Q: What is the target, and where does the binder sit?

A: It is a carboxypeptidase regulatory-like domain-containing protein from Rubinisphaera brasiliensis. The binder, a nanobody, covers several strands and their neighbouring loops. The structures and binding changes described here are computed predictions, not experimental observations.

Q: Here are the sequences, each numbered sequentially.

Target: MRVSIAAVLTAFSLFLTGCGGGGDTPDLGKVYGKVTIDGNPAASVLVTYTPAAGGRQSIGETGPDGSYQLVYSSDNMGAIIGEHNVTISSIVELDPESADTMNPGSSVPKEYLDVTKTVTVDAGSNEIDLTYP

Starting nanobody: QVQLVESGGGLVQPGGSLRLSCAASGFTTPPVLTSWVRQAPGEGFEWVSSITLLGRIKDGDSAKGRFTTSRDDAKNTLYLQMSNLQPEDTGVYYCATTYLREGGSQKVSWGQGTQVTVSS

Predicted complex (target, then binder):
Amino acid sequence: MRVSIAAVLTAFSLFLTGCGGGGDTPDLGKVYGKVTIDGNPAASVLVTYTPAAGGRQSIGETGPDGSYQLVYSSDNMGAIIGEHNVTISSIVELDPESADTMNPGSSVPKEYLDVTKTVTVDAGSNEIDLTYP
Amino acid sequence: QVQLVESGGGLVQPGGSLRLSCAASGFTTPPVLTSWVRQAPGEGFEWVSSITLLGRIKDGDSAKGRFTTSRDDAKNTLYLQMSNLQPEDTGVYYCATTYLREGGSQKVSWGQGTQVTVSS
């Protein structure tokens, strides 16, 4: 009886210490990598990381070589530490031939728009490459 | 919610310069793409330039060689430095931004515009 009570209290103490983040911003991991679609670097792709446990999404755009870095907020790079659901999409742009039309873009083939990958973001730096298929 | 306010327009002589500003507020995530767009009297919209999430500049034909797009992230402000202005640059200049809504869809919002008039 005595040993069981002490063990339970010790386990709860460990979980509480793991929850103590600092400041107004949650603990973030830096994230960078490359997006490859059908064997080629994919430029102009919007990469979205959604925390599985909830919280603010992080986004990145791919450059000409398919590389991306995640932005959490105006002042912070990275993503919330933990599991994320990752999706890719084409960046919506203005159509210069239309006054108020958005161009949905075509950098991501339709078959990959519904693909969700699960990744884990750790403290520090994370290199996470995304390959489709 | 998201607000964009353009300023810095005015009357200028041919060959002159203006710097336009677009002050942005109300974003939960950083904008994906922010653009300068203009409309001459009696004409449709013309894309001038864009700046991406990570700061890459894309210039339209009207901007190349004469206009410089920049951003001050500390002030959440986009700039358009225009030089060697000509009468055909007359019009209303808007900023527009693509951003993620809380539901994850992309939306475009426009400012009210600032008038640029180039005449002798």

What holds them together?

A: The binder's CDR1 lies on hydrophobic target residues, including Leu46, Val71 and Ile91. CDR2 surrounds target Glu61, while CDR3 and the framework meet the target loop from Ser90 to Met102.

Q: What is the verdict on L53N with R56S, both in CDR2?

A: Strongly detrimental, by prediction. Binder Leu53 packs against target Ile59, Gly60, Glu61 and Val71, whereas the polar Asn keeps only Ile59. Ser56 loses the arginine's salt bridge to target Glu61, and the pose shifts. Either loss could contribute.

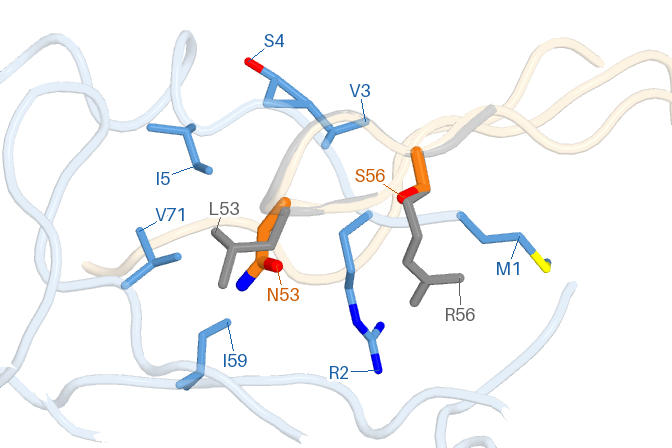
L53N and R56S, with the old binder overlaid on the new pose, old side chains gray, new ones orange, and target Met1 to Ile5, Ile59 and Val71 blue. Only one of the repeated predictions is pictured each time, with dashes for its possible hydrogen bonds; only those that persist from model to model count as bonds in the text.

Q: Does L53E, with L100V in CDR3, bind worse than the starting design?

A: Yes, far worse in the model. Glu53 only grazes target Val71, while binder position 100 has marginal contacts either way. The likely problem is a negative charge on a hydrophobic patch beside target Glu61, though neither swap is isolated.

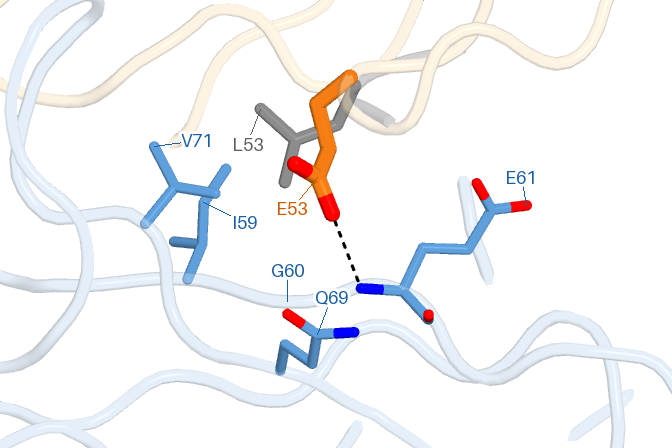
L53E near target Ile59, Gly60, Glu61 and Val71.

Q: Is L53N with Q106W a stronger binder, a weaker one, or unchanged?

A: A much weaker one, as predicted. Besides Leu53, this mutant gives up CDR3's Gln106, which packs on target Leu46 and Val92 and hydrogen-bonds to the backbone of Ser90 and Val92. No reliable pose emerges, so the new contacts cannot be interpreted.

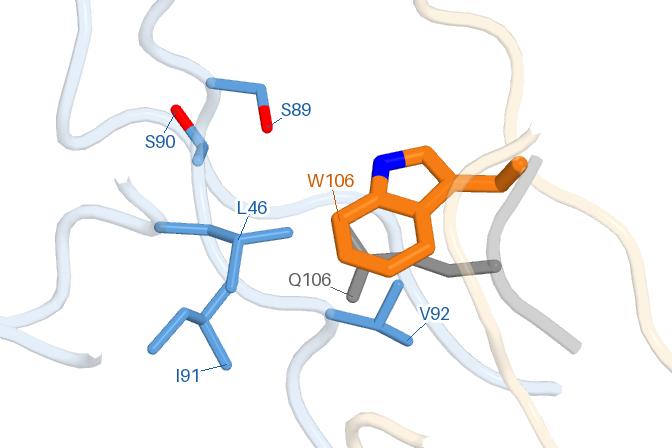
Q106W near target Leu46 and Ser89 to Val92.

Q: What is the verdict on S35E in CDR1, with R56G?

A: Neutral in the prediction, so the starting design stays. Glu35 rests against target Leu94, which serine hardly reaches, while Gly56 loses the salt bridge to target Glu61. That bridge may be dispensable, or gain and loss may cancel.

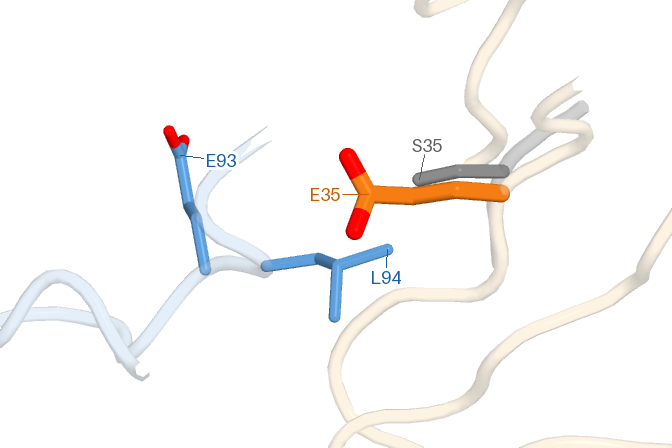
S35E beside target Glu93 and Leu94.

Q: Does T28P in CDR1, with L54A in CDR2, make binding worse?

A: No, it is predicted to bind better, and becomes the best design so far. Pro28 keeps the backbone hydrogen bond to target Arg56. Ala54 trades leucine's packing on target Glu61 for a backbone hydrogen bond to it. The pose shifts, bringing binder Pro30, Val37 and Phe45 against target Ile59, Ala99 and Asp100, respectively. Proline may stiffen its loop and alanine may allow a closer approach, but the credit cannot be divided.

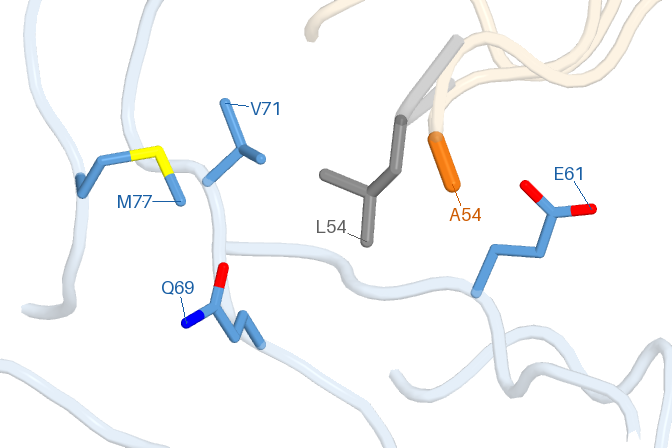
L54A near target Glu61, Gln69, Val71 and Met77.

Q: With both swaps carried forward, is V32F in CDR1 stronger, weaker or unchanged?

A: Much weaker, by prediction. Phe32 adds target Ile59 to valine's partners, Leu46 and Ile91. However, the pose moves, and the binder loses packing on target Glu93 and Ala99. The ring is probably too bulky for this spot.

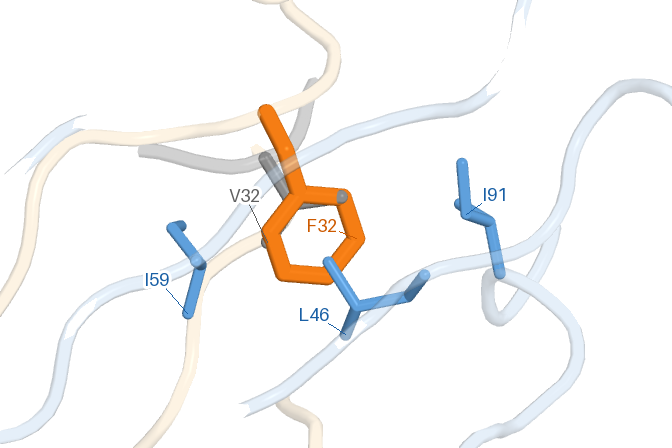
V32F among target Leu46, Ile59 and Ile91.

Q: And the verdict on T29V in CDR1, with R56W?

A: Strongly detrimental in the model. Val29 firms up a faint contact with target Ile59, and Trp56 trades the Glu61 salt bridge for packing on target Pro64. Binder Pro30 loses target Ile59, and binder Lys58 loses its salt bridge to target Glu93. The new packing apparently cannot compensate.

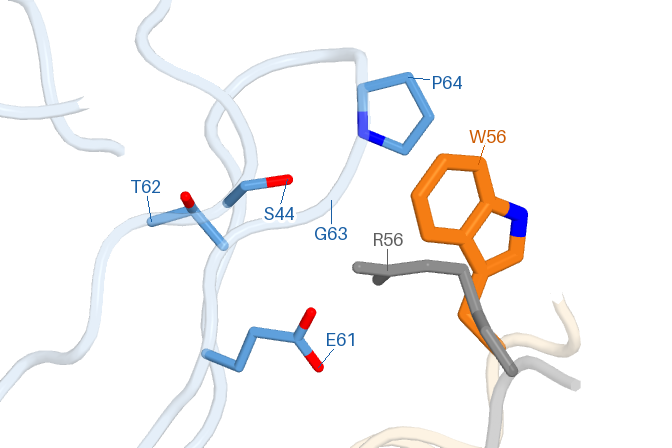
R56W near target Ser44 and Glu61 to Pro64.

Q: Is A96I, in CDR3, worse than the best design so far?

A: Yes, it is expected to bind worse. Both side chains merely brush target Leu94. Elsewhere, binder Lys58 loses target Glu93 and binder Trp110 loses target Ala99, so the extra bulk may disturb its surroundings without adding any grip.

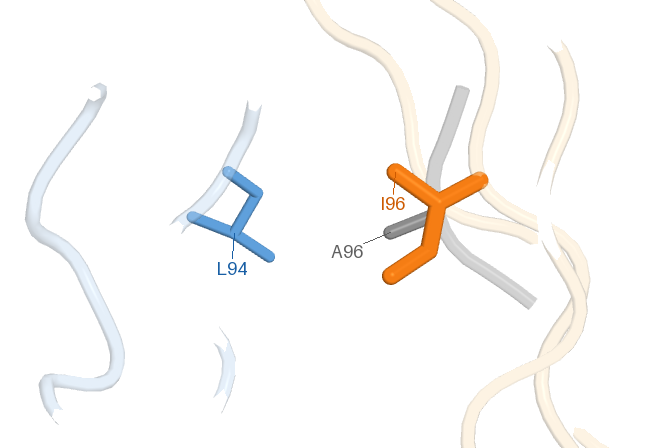
A96I beside target Leu94.

Q: Where does P30F, in CDR1, fall: stronger, weaker or unchanged?

A: Weaker, as computed. Proline nestles against target Ile59, Val71, Tyr72 and Ser73. Phenylalanine reaches Ser74 but leaves Ile59 and Tyr72, and framework contacts with target Ala99 and Asp100 disappear. The compact proline seems the closer fit.

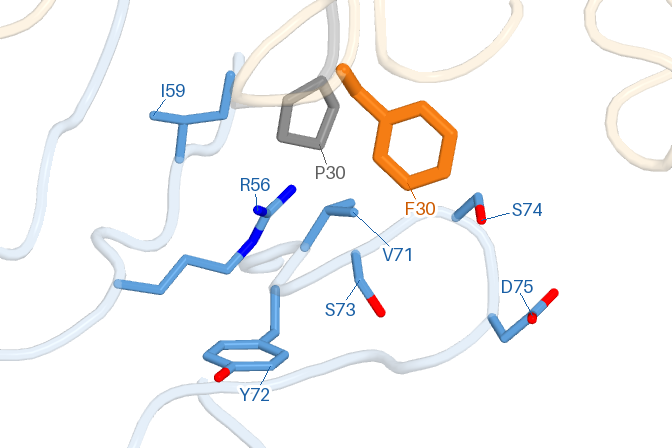
P30F near target Ile59 and Val71 to Asp75.

Q: What is the verdict on P28L with L53E?

A: Predicted to be strongly detrimental. Leu28 keeps the backbone bond to target Arg56. Glu53 touches target Ile59 and Val71 but loses Gly60 and Glu61, and the backbone bonds from binder positions 53 and 54 to Glu61 both vanish. Charge repulsion is a plausible cause, although losing the proline may also matter.

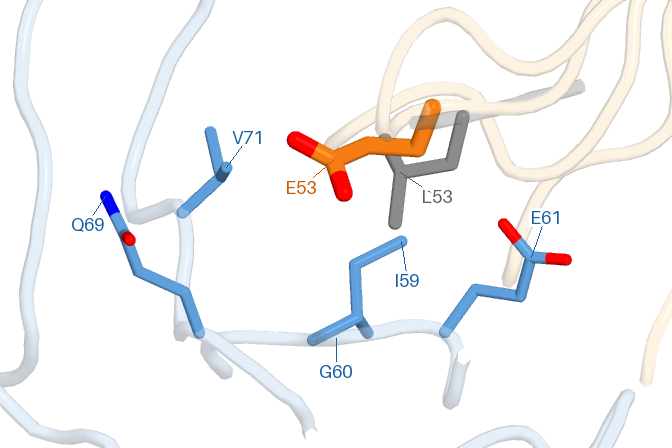
L53E near target Ile59, Gly60, Glu61 and Val71.

Q: Does L33F, in CDR1, bind worse than the best design so far?

A: Yes, the model ranks it worse. Both residues lie against target Glu93, but binder Val37, Phe45 and Trp110 lose contacts with target Ala99 or Asp100. The larger ring may hold the framework away from that loop.

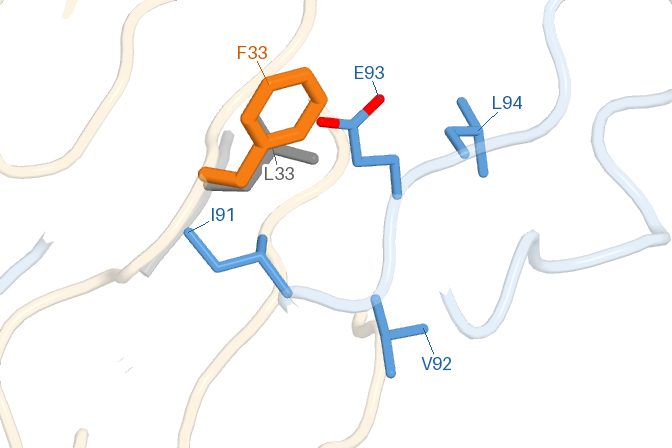
L33F beside target Ile91 to Leu94.

Q: Is R56E stronger, weaker or unchanged?

A: Weaker, by prediction. The salt bridge to target Glu61 goes, along with binder Leu53's backbone bond to that residue. Since the mutant carrying Gly56 holds level, repulsion between two glutamates may matter more than the missing bridge.

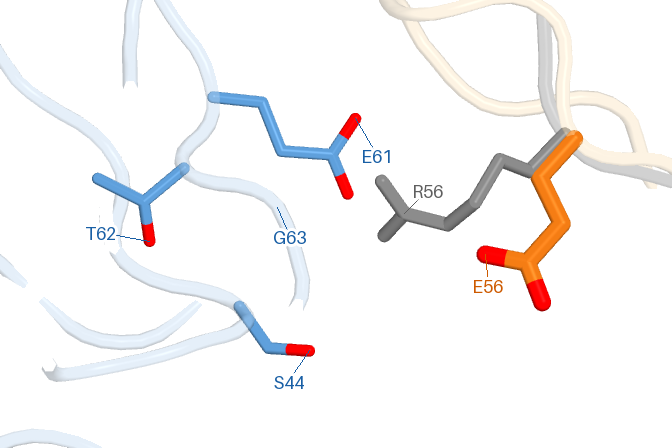
R56E near target Ser44, Glu61, Thr62 and Gly63.

Q: What is the verdict on P28E with V32L?

A: Detrimental, as modelled. Glu28 adds packing and a salt bridge to target Arg56, but Leu32 keeps only target Leu46, losing Ile91. The pose shifts, and binder Pro30, Val37 and Phe45 each lose a contact. Either swap could be responsible.

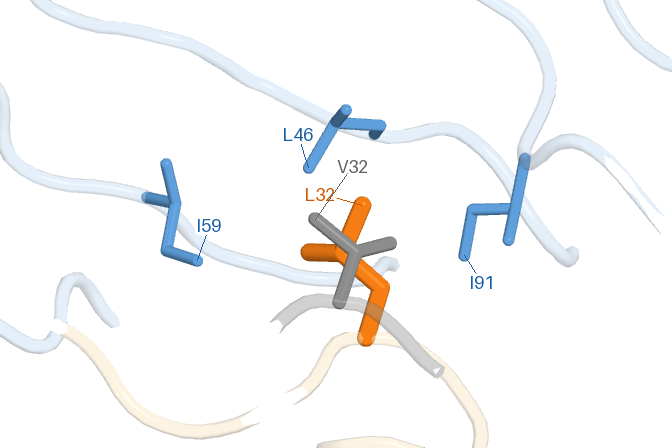
V32L near target Leu46, Ile59 and Ile91.

Q: Does L33V make binding worse?

A: No, predicted binding improves, making this the best design so far. Valine packs on target Glu93 just as leucine does, so the contacts do not explain the gain. Alongside the phenylalanine result, it suggests that a smaller side chain fits more easily here.

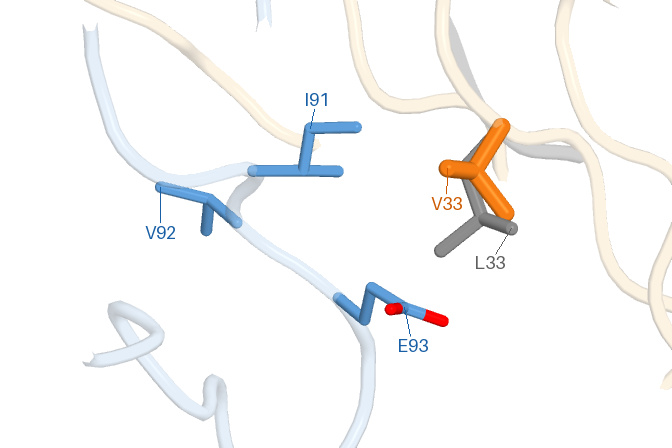
L33V beside target Ile91, Val92 and Glu93.

Q: With Val33 carried forward, is V32I stronger, weaker or unchanged?

A: Essentially unchanged in the prediction, so Val32 stays. Isoleucine keeps both target Leu46 and Ile91, perhaps because it shares valine's branching next to the backbone.

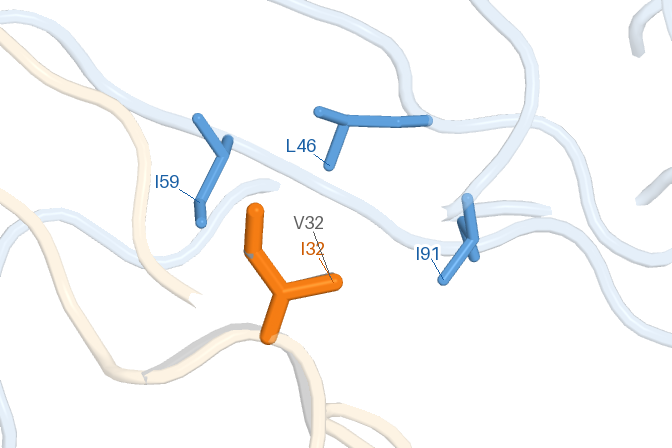
V32I among target Leu46, Ile59 and Ile91.

Q: Which design is best overall?

A: The one carrying T28P, L33V and L54A, predicted to bind far better than the start, with a confidently modelled interface.

Final nanobody: QVQLVESGGGLVQPGGSLRLSCAASGFPTPPVVTSWVRQAPGEGFEWVSSITLAGRIKDGDSAKGRFTTSRDDAKNTLYLQMSNLQPEDTGVYYCATTYLREGGSQKVSWGQGTQVTVSS

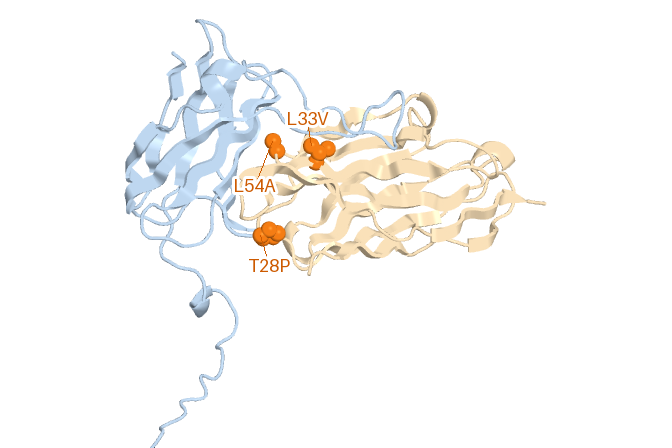
The whole final complex, with the target pale blue, the binder pale orange and the changed side chains as orange spheres.

Q: What does this target want from a binder?

A: The predictions favor compact hydrophobic side chains in the binder's CDR1: Pro30 against target Ile59 and Val71, valine or isoleucine at 32 against target Leu46 and Ile91, and Val33 against target Glu93. They also favor Pro28 and Ala54, supported only as a pair.

In CDR2, the best design keeps Leu53 on the target's Ile59 and Val71 patch, hydrogen bonds to target Glu61, and Lys58 paired with target Glu93. Binder Thr98 and Gln106 bond to the target backbone around Val92, while framework Val37, Phe45, Trp47 and Trp110 cover the loop from target Leu94 to Asp100. Most of those binder residues are not tested individually.

The predictions disfavor aromatic rings at binder positions 30, 32 and 33, extra bulk at 96, and a negative charge at 56. Every mutant with a polar or charged residue at 53 also fares far worse, though always with a second swap. A new local contact does not appear to pay when it costs packing elsewhere.